# Fitting a nanobody to a bacterial antibiotic biosynthesis monooxygenase

This mostly helical site on a bacterial antibiotic biosynthesis monooxygenase mixes hydrophobic side chains with acids, lysines and other polar groups. A binder has to cover the greasy parts without stranding the charges between them.

Target sequence: MTFIVNTAWKHDSSIDWEKMQNGLNEVMSKSVPGCSVQWFEIDEHTHGSVATFPNKAAYDEMTNLRNNHRKEATDSGIKMIYEVIGHLKAEGKS

Starting nanobody: QVQLQESGGGLVQAGGSLRLSCATSTHLSDILKAAWFRQAPGKEREFVAVLYAFYGRTDYANSVKNRFTISRDNAKNTVYLQMNSLKPEDTAVYYCAARLGKDTLGTQPKFANWGQGTQVTVSS

Predicted starting complex, target first:
Amino acid sequence: MTFIVNTAWKHDSSIDWEKMQNGLNEVMSKSVPGCSVQWFEIDEHTHGSVATFPNKAAYDEMTNLRNNHRKEATDSGIKMIYEVIGHLKAEGKS
Amino acid sequence: QVQLQESGGGLVQAGGSLRLSCATSTHLSDILKAAWFRQAPGKEREFVAVLYAFYGRTDYANSVKNRFTISRDNAKNTVYLQMNSLKPEDTAVYYCAARLGKDTLGTQPKFANWGQGTQVTVSS
Repeated sequence: MTFIVNTAWKHDSSIDWEKMQNGLNEVMSKSVPGCSVQWFEIDEHTHGSVATFPNKAAYDEMTNLRNNHRKEATDSGIKMIYEVIGHLKAEGKS
Repeated sequence: QVQLQESGGGLVQAGGSLRLSCATSTHLSDILKAAWFRQAPGKEREFVAVLYAFYGRTDYANSVKNRFTISRDNAKNTVYLQMNSLKPEDTAVYYCAARLGKDTLGTQPKFANWGQGTQVTVSS
């Protein structure tokens, strides 16, 4: 069952989206297959993230990598605002 | 563990420039952060610069800010330290360090991988 993680992050300086994209590309090249991550701009100092995992086991397998990256983000001046987590229960297509 | 090899050290006159290289044995995408430290004779090893690979953020010791720049070249699996406006006080052995994404959270988070160092000598 698809597992979804939504977070938002406050940056202490303006977001450099070219660097963000480059870093994300590199990490995703080594990620567990079937995972996806979308980052979106909320404002110049705030980004949101939607991460999708094929199941909770995939999310759990990534725990150490996820925690390390979150600690590095916090240490570098990028702090989590909120996190919500759940299973996909309904999906619409147009 | 990743293998780190520094190069580019040497003797340079004050006001000069030097670029250090740190070749890594693994893809830079496996590295969460890379840093440079330095140690002058009889002194403690001190922080110089850090690059956070995932977010592309950098930070510097106050003594080198605006003179030194940490960067990377993913195609070459290499981290650099560009050192400009060098001073005799910058004389030290410079070490490259890295933390990998797979390093265990159960230990105190610090740099687990270190190079052997390269000597930088700045003459007045």

Every structure and outcome here comes from calculation, with no laboratory measurement. Numbering runs sequentially along each chain, without an antibody scheme. Mutations are always in the binder, and each step starts from the best design so far.

## 1. What do S29D and G56V do?

Binder S29, in CDR1, rests against target E26 and K30, while G56, in CDR2, grazes target K19. The pair is predicted to be damaging and is dropped. No reliable binding pose emerges, and neither mutation can be singled out.

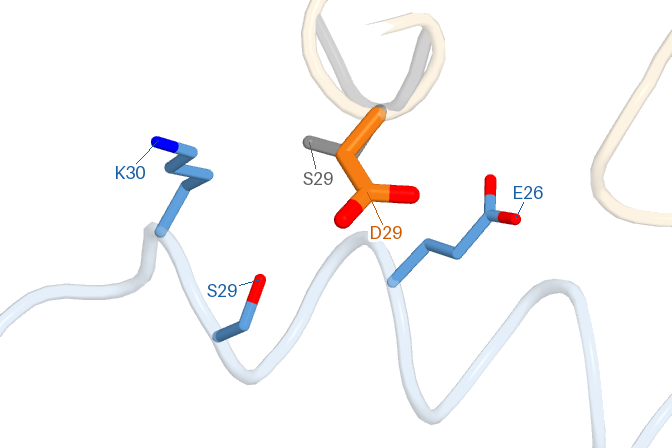
S29D overlaid on the earlier pose near target E26, S29 and K30, with the old side chain gray, the new one orange and target residues blue. The close-ups each come from a single predicted structure, whose polar contacts are dashed; a bond that most other predictions lack is treated as absent in the text.

## 2. How does K33R fare?

Binder K33, in CDR1, forms a salt bridge with target E72. Arginine is predicted to be tolerated, but with no gain, lysine stays. R33 bridges both target E72 and D75, a benefit perhaps offset by the like charge of target K71 nearby.

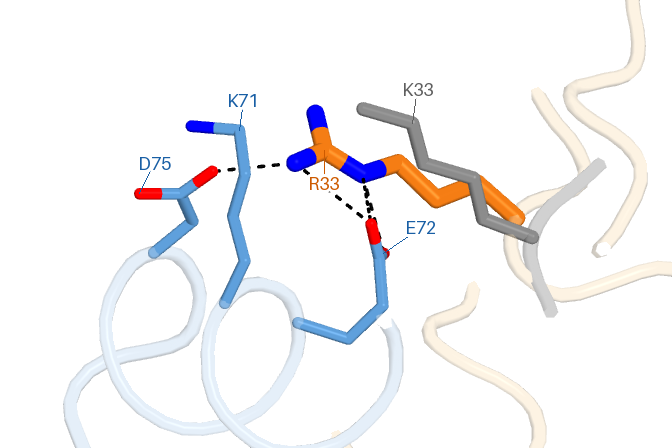
K33R with target K71, E72 and D75.

## 3. What follows from S29Y, Y52H and L100V?

Binder S29 meets target E26 and K30, Y52 (CDR2) lies against target E72 and S76, and L100 (CDR3) has no lasting contact. The variant is inferior by the score and is discarded. Its placement is too uncertain to suggest a cause.

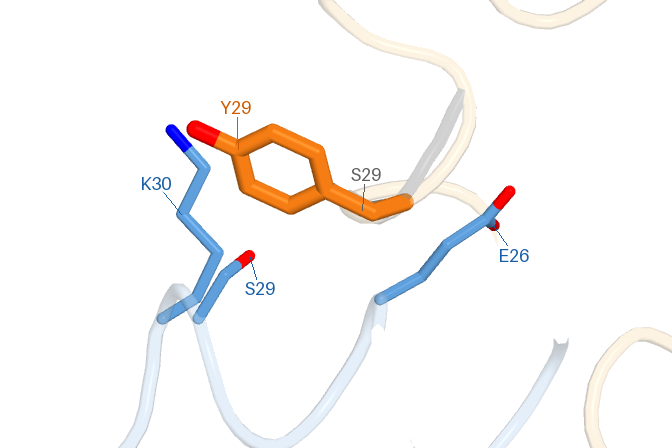
S29Y overlaid on the earlier pose near target E26, S29 and K30.

## 4. What happens with S29R and L105F?

Both mutations add bulk: binder S29 sits by target E26 and K30, and L105 (CDR3) by target N68. Together they are predicted to be damaging and are not kept. Crowding is possible, but there is no dependable pose to show it.

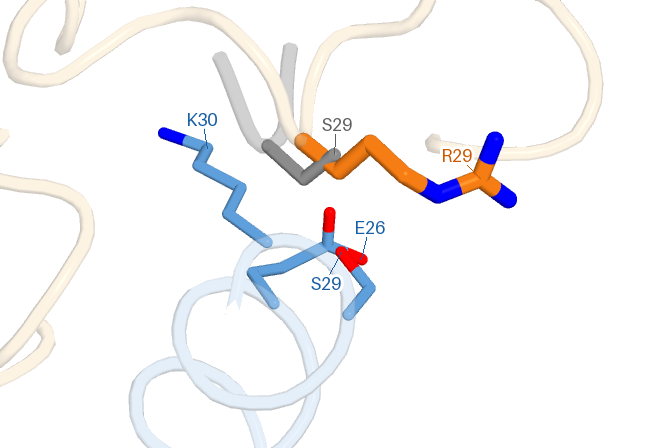
S29R with target E26, S29 and K30.

## 5. What comes of K33G, R99G and D103G?

Binder K33 pairs with target E72. In CDR3, R99 brushes target N68 and E72, and the D103 backbone hydrogen-bonds to target N68. The variant is inferior by the score, lacks a convincing pose and is dropped. Three glycines remove a salt bridge and may also loosen the loops.

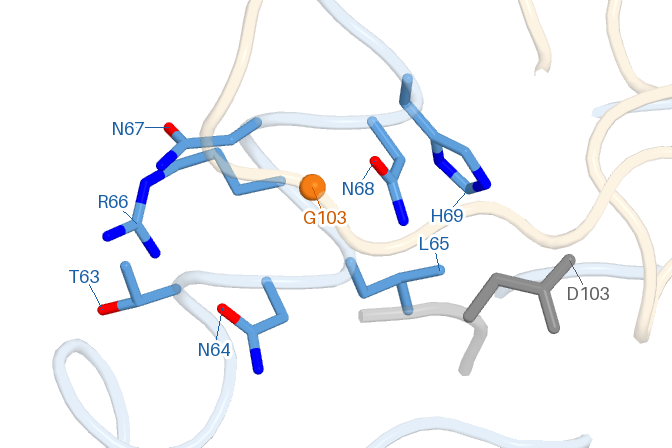
D103G overlaid on the earlier pose beside target T63 through H69.

## 6. How do K33R and R99S combine?

Binder K33 bridges to target E72, and R99 lightly touches target N68 and E72. The combination is predicted to be damaging, so neither is kept. No reliable pose is found. Since K33R alone is tolerated, suspicion falls on losing R99, despite its faint contacts.

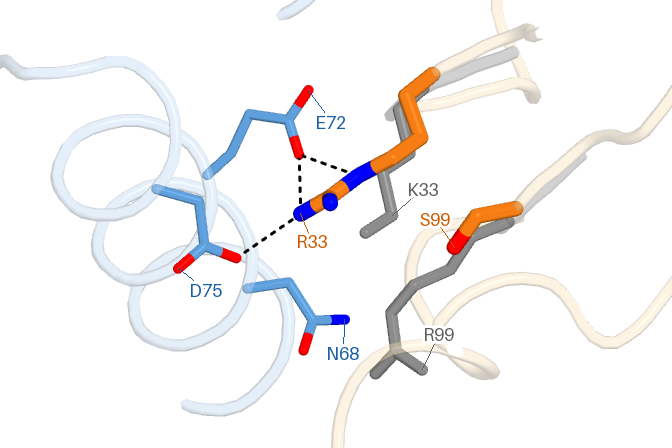
K33R and R99S with target N68, E72 and D75.

## 7. What about Y52V and L105I?

Binder Y52 covers target E72 and S76, and L105 touches target N68. This variant is inferior by the score and is set aside. Its pose is unresolved, so either the lost ring or the altered branching could be responsible.

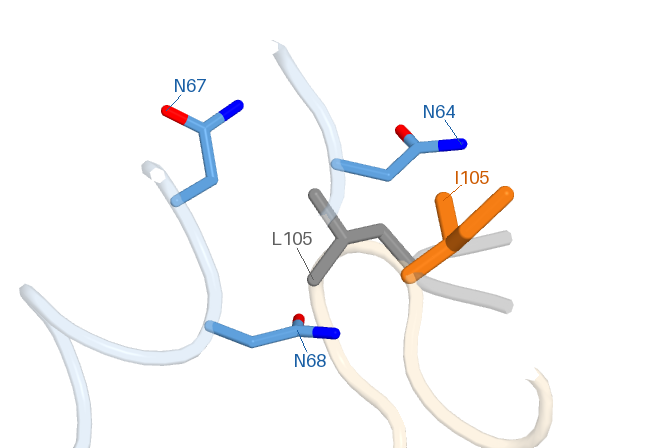
L105I with target N64, N67 and N68.

## 8. What do K33R, F54W and R57I do together?

Binder K33 pairs with target E72. In CDR2, F54 contacts target V27, W39 and H69, while R57 bridges to target D12, hydrogen-bonds to S13 and the S76 backbone, and lies against S76 and I78.

The trio is predicted to be advantageous and becomes the best design so far. R33 adds a bridge to target D75. W54 leaves target W39 but gains L65 and N68, and I57 keeps only the packing on target S76 and I78. Binder Y52 and G56 gain hydrogen bonds to the target's D75 backbone and K19, respectively, while binder N74 loses its bond to target E26.

Broader nonpolar packing may outweigh the lost polar bonds. K33R is neutral alone, which points toward the CDR2 mutations without separating them.

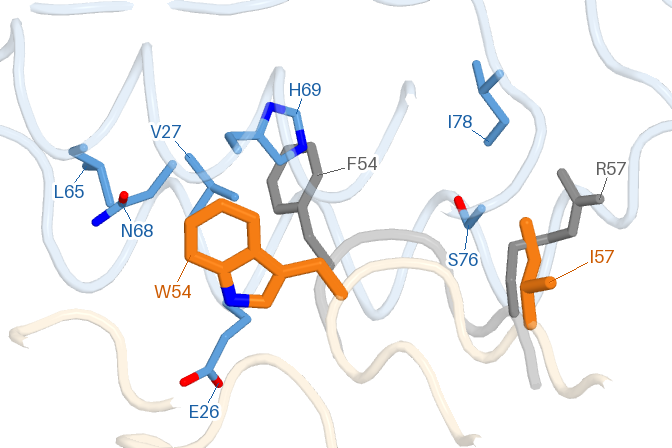
F54W and R57I with target E26, V27, L65, N68, H69, S76 and I78.

## 9. What does S29D do alone?

The backbone of binder S29 now hydrogen-bonds to target K30. Aspartate is predicted to be severely damaging, so serine stays. No credible pose remains. Repulsion from target E26 may contribute, but limited room would also fit the tyrosine and arginine variants.

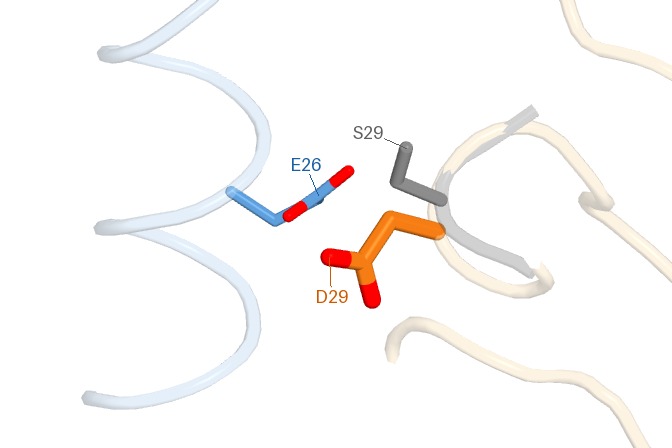
S29D with target E26.

## 10. What does Y52H do alone?

Binder Y52 lies against target D75 and S76 and hydrogen-bonds to the D75 backbone. Histidine is far inferior by the score and is rejected. The pose becomes uncertain, possibly because histidine, like valine earlier, lacks tyrosine's reach and hydroxyl.

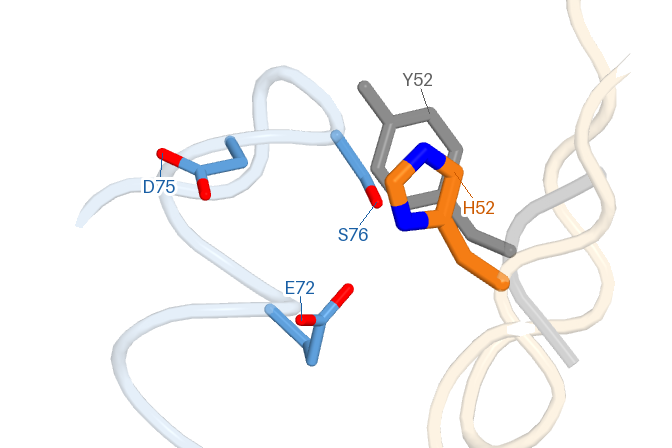
Y52H with target E72, D75 and S76.

## 11. How does T107S fare?

Binder T107, in CDR3, makes no persistent target contact. Serine is predicted to be tolerated, with no gain, and is not adopted. It also stays clear of the target, which probably explains the indifference, although binder L105 picks up target N67.

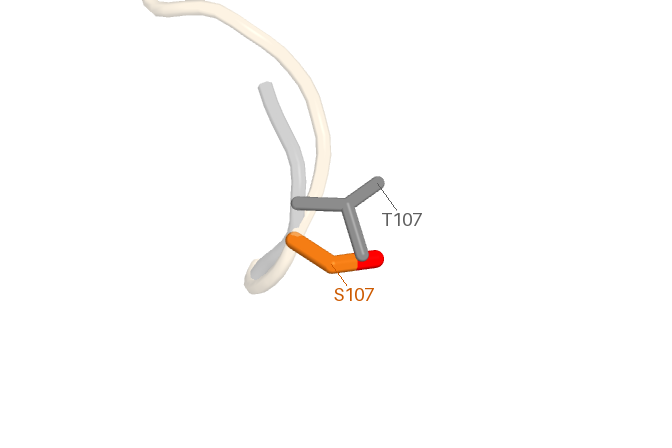
T107S, with no target residue close enough to draw.

## 12. What follows from G101L?

Binder G101, in CDR3, offers only a backbone hydrogen bond to target N68. Leucine is far superior by the score and is carried forward. It trades that bond for packing against target K30, L65 and N68, probably filling space that glycine leaves empty. Binder Y55 and L105 also gain contact with target E72 and N67, respectively, and framework R72 forms a salt bridge with target E26.

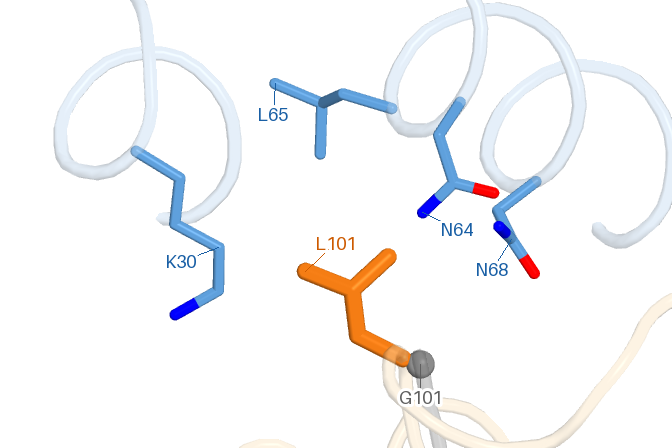
G101L with target K30, N64, L65 and N68.

## 13. What happens with I57L?

Binder I57 nestles against target S76 and I78. Its isomer is predicted to be strongly damaging, so isoleucine stays. Leucine touches the same two residues, leaving the loss unexplained by contacts.

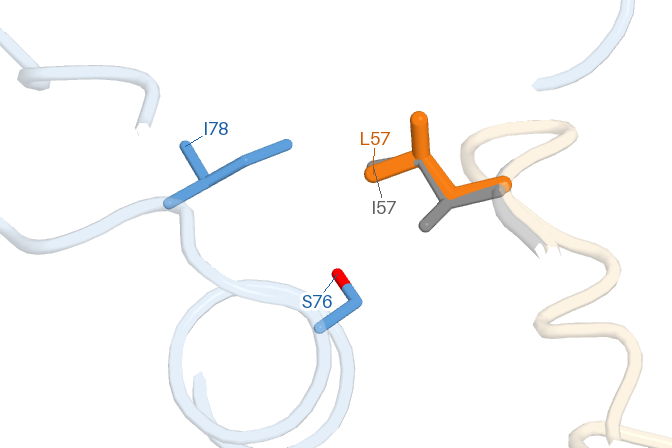
I57L with target S76 and I78.

## 14. What comes of L32F, Y55L and L101V?

Binder L32 (CDR1) touches target N68 and E72, and L101 touches target K30, L65 and N68. Binder Y55 (CDR2) lies among target M20, H69, E72, A73 and I78, hydrogen-bonding to H69. The variant is far inferior by the score and is discarded. No trustworthy pose survives. Leucine cannot make tyrosine's side-chain hydrogen bonds, but any of the three could be at fault.

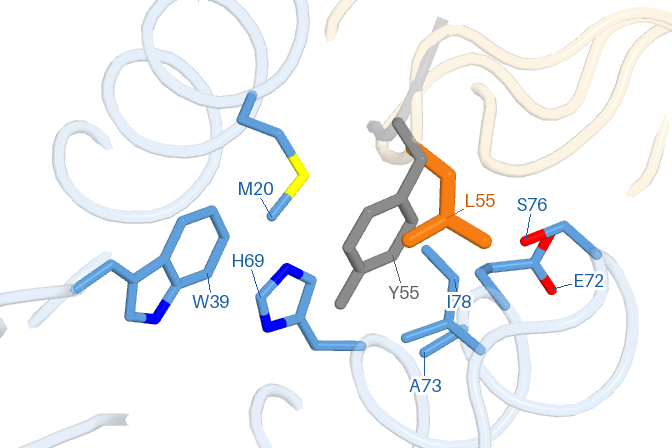
Y55L overlaid on the earlier pose among target M20, W39, H69, E72, A73, S76 and I78.

## 15. What about L105Y?

Binder L105 rests on target N67, N68 and K71. Tyrosine is predicted to be damaging and is not kept. It retains only target K71, suggesting that a ring fits poorly here. The binder also loses R72's bridge to target E26, although its L101 backbone regains the bond to target N68.

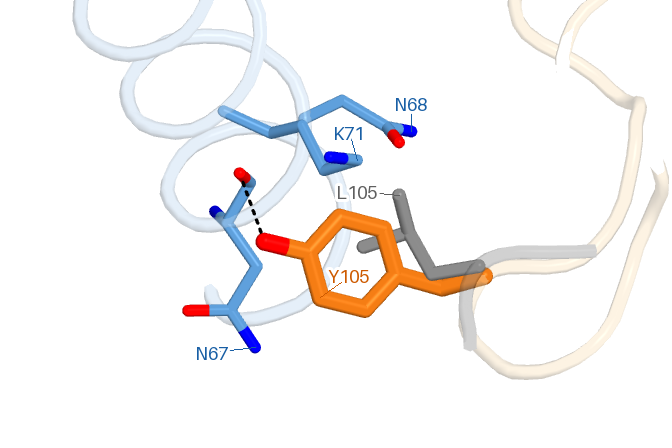
L105Y with target N67, N68 and K71.

## 16. What does D30R do?

Binder D30, in CDR1, forms a salt bridge with target K30. The charge reversal is far inferior by the score, so aspartate stays. R30 finds no stable contact, probably because it faces a like charge, and binder R72 loses its bridge to target E26.

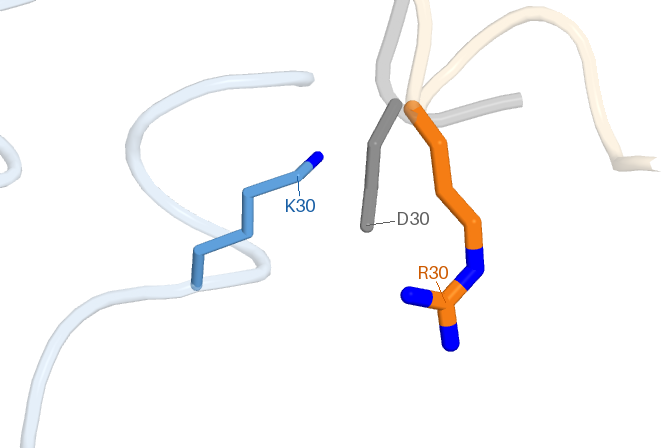
D30R with target K30.

## 17. How do W54F and L105V combine?

Binder W54 spans target V27, K30, L65, N68, H69 and E72, while L105 meets target N67, N68 and K71. The pair is predicted to be severely damaging and is dropped. F54 shifts toward target G23 and W39, keeping V27 and H69, and V105 touches only target N68. Binder Y55 gains target W39 but loses its H69 and E72 packing and a hydrogen bond to H69. The smaller ring may unsettle CDR2, though valine's share is unknown.

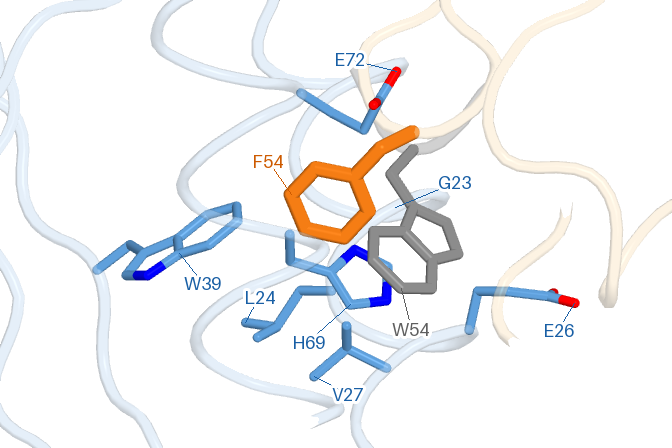
W54F with target G23, L24, E26, V27, W39, H69 and E72.

## 18. What happens with L105A and A112P?

Binder L105 contacts target N67, N68 and K71, whereas A112, in CDR3, has no regular target partner. The variant is superior by the score, and both mutations are kept. A105 retains target N67 and N68, and P112 stays off the interface. Binder L101 exchanges packing on target L65 and N68 for a backbone bond to N68. Binder D30 presses against target K30 but nears the like-charged E26. Alanine may ease crowding or proline may stiffen the loop; neither is tested alone.

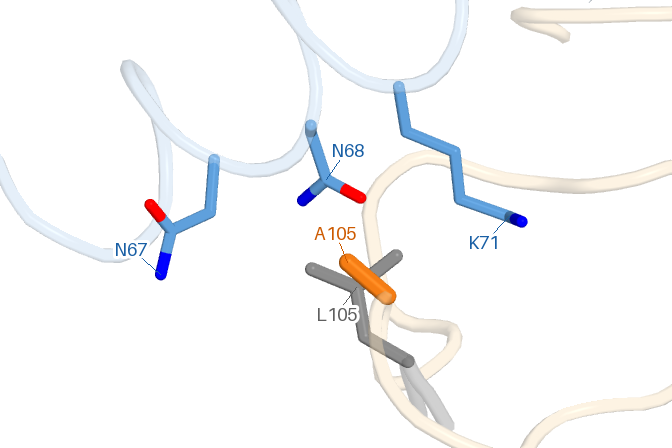
L105A with target N67, N68 and K71.

## What does this target want from a binder?

The best design overall carries K33R, F54W, R57I, G101L, L105A and A112P. It is far superior to the start by the score, with a confidently modelled interface.

Final nanobody: QVQLQESGGGLVQAGGSLRLSCATSTHLSDILRAAWFRQAPGKEREFVAVLYAWYGITDYANSVKNRFTISRDNAKNTVYLQMNSLKPEDTAVYYCAARLLKDTAGTQPKFPNWGQGTQVTVSS

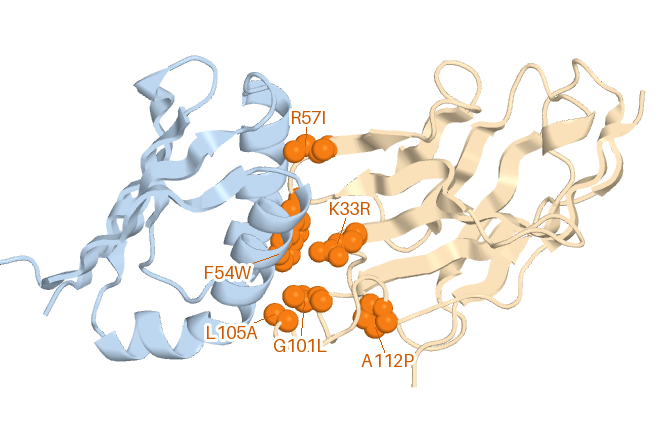
The final complex, with the target pale blue, the binder pale orange and side chains that differ from the start as orange spheres.

The predictions favor an aromatic CDR2: tyrosine at 52 to reach the target's D75 backbone, tryptophan at 54 across target V27, L65 and H69, and tyrosine at 55 between target M20, H69 and I78. Isoleucine suits 57, beside target S76 and I78. In CDR3, they favor leucine at 101 against target K30 and, more tentatively, alanine at 105 together with proline at 112.

Around this core, the favored charges complement the target's: binder D30 faces target K30, R33 faces target E72 and D75, R99 faces target E72, and framework R72 faces target E26.

The clearest mutations to avoid, each predicted to be damaging alone, are S29D, D30R, Y52H, I57L and L105Y. Removing R99 or shrinking the rings at 54 and 55 also looks risky, though that evidence comes only from combined mutations.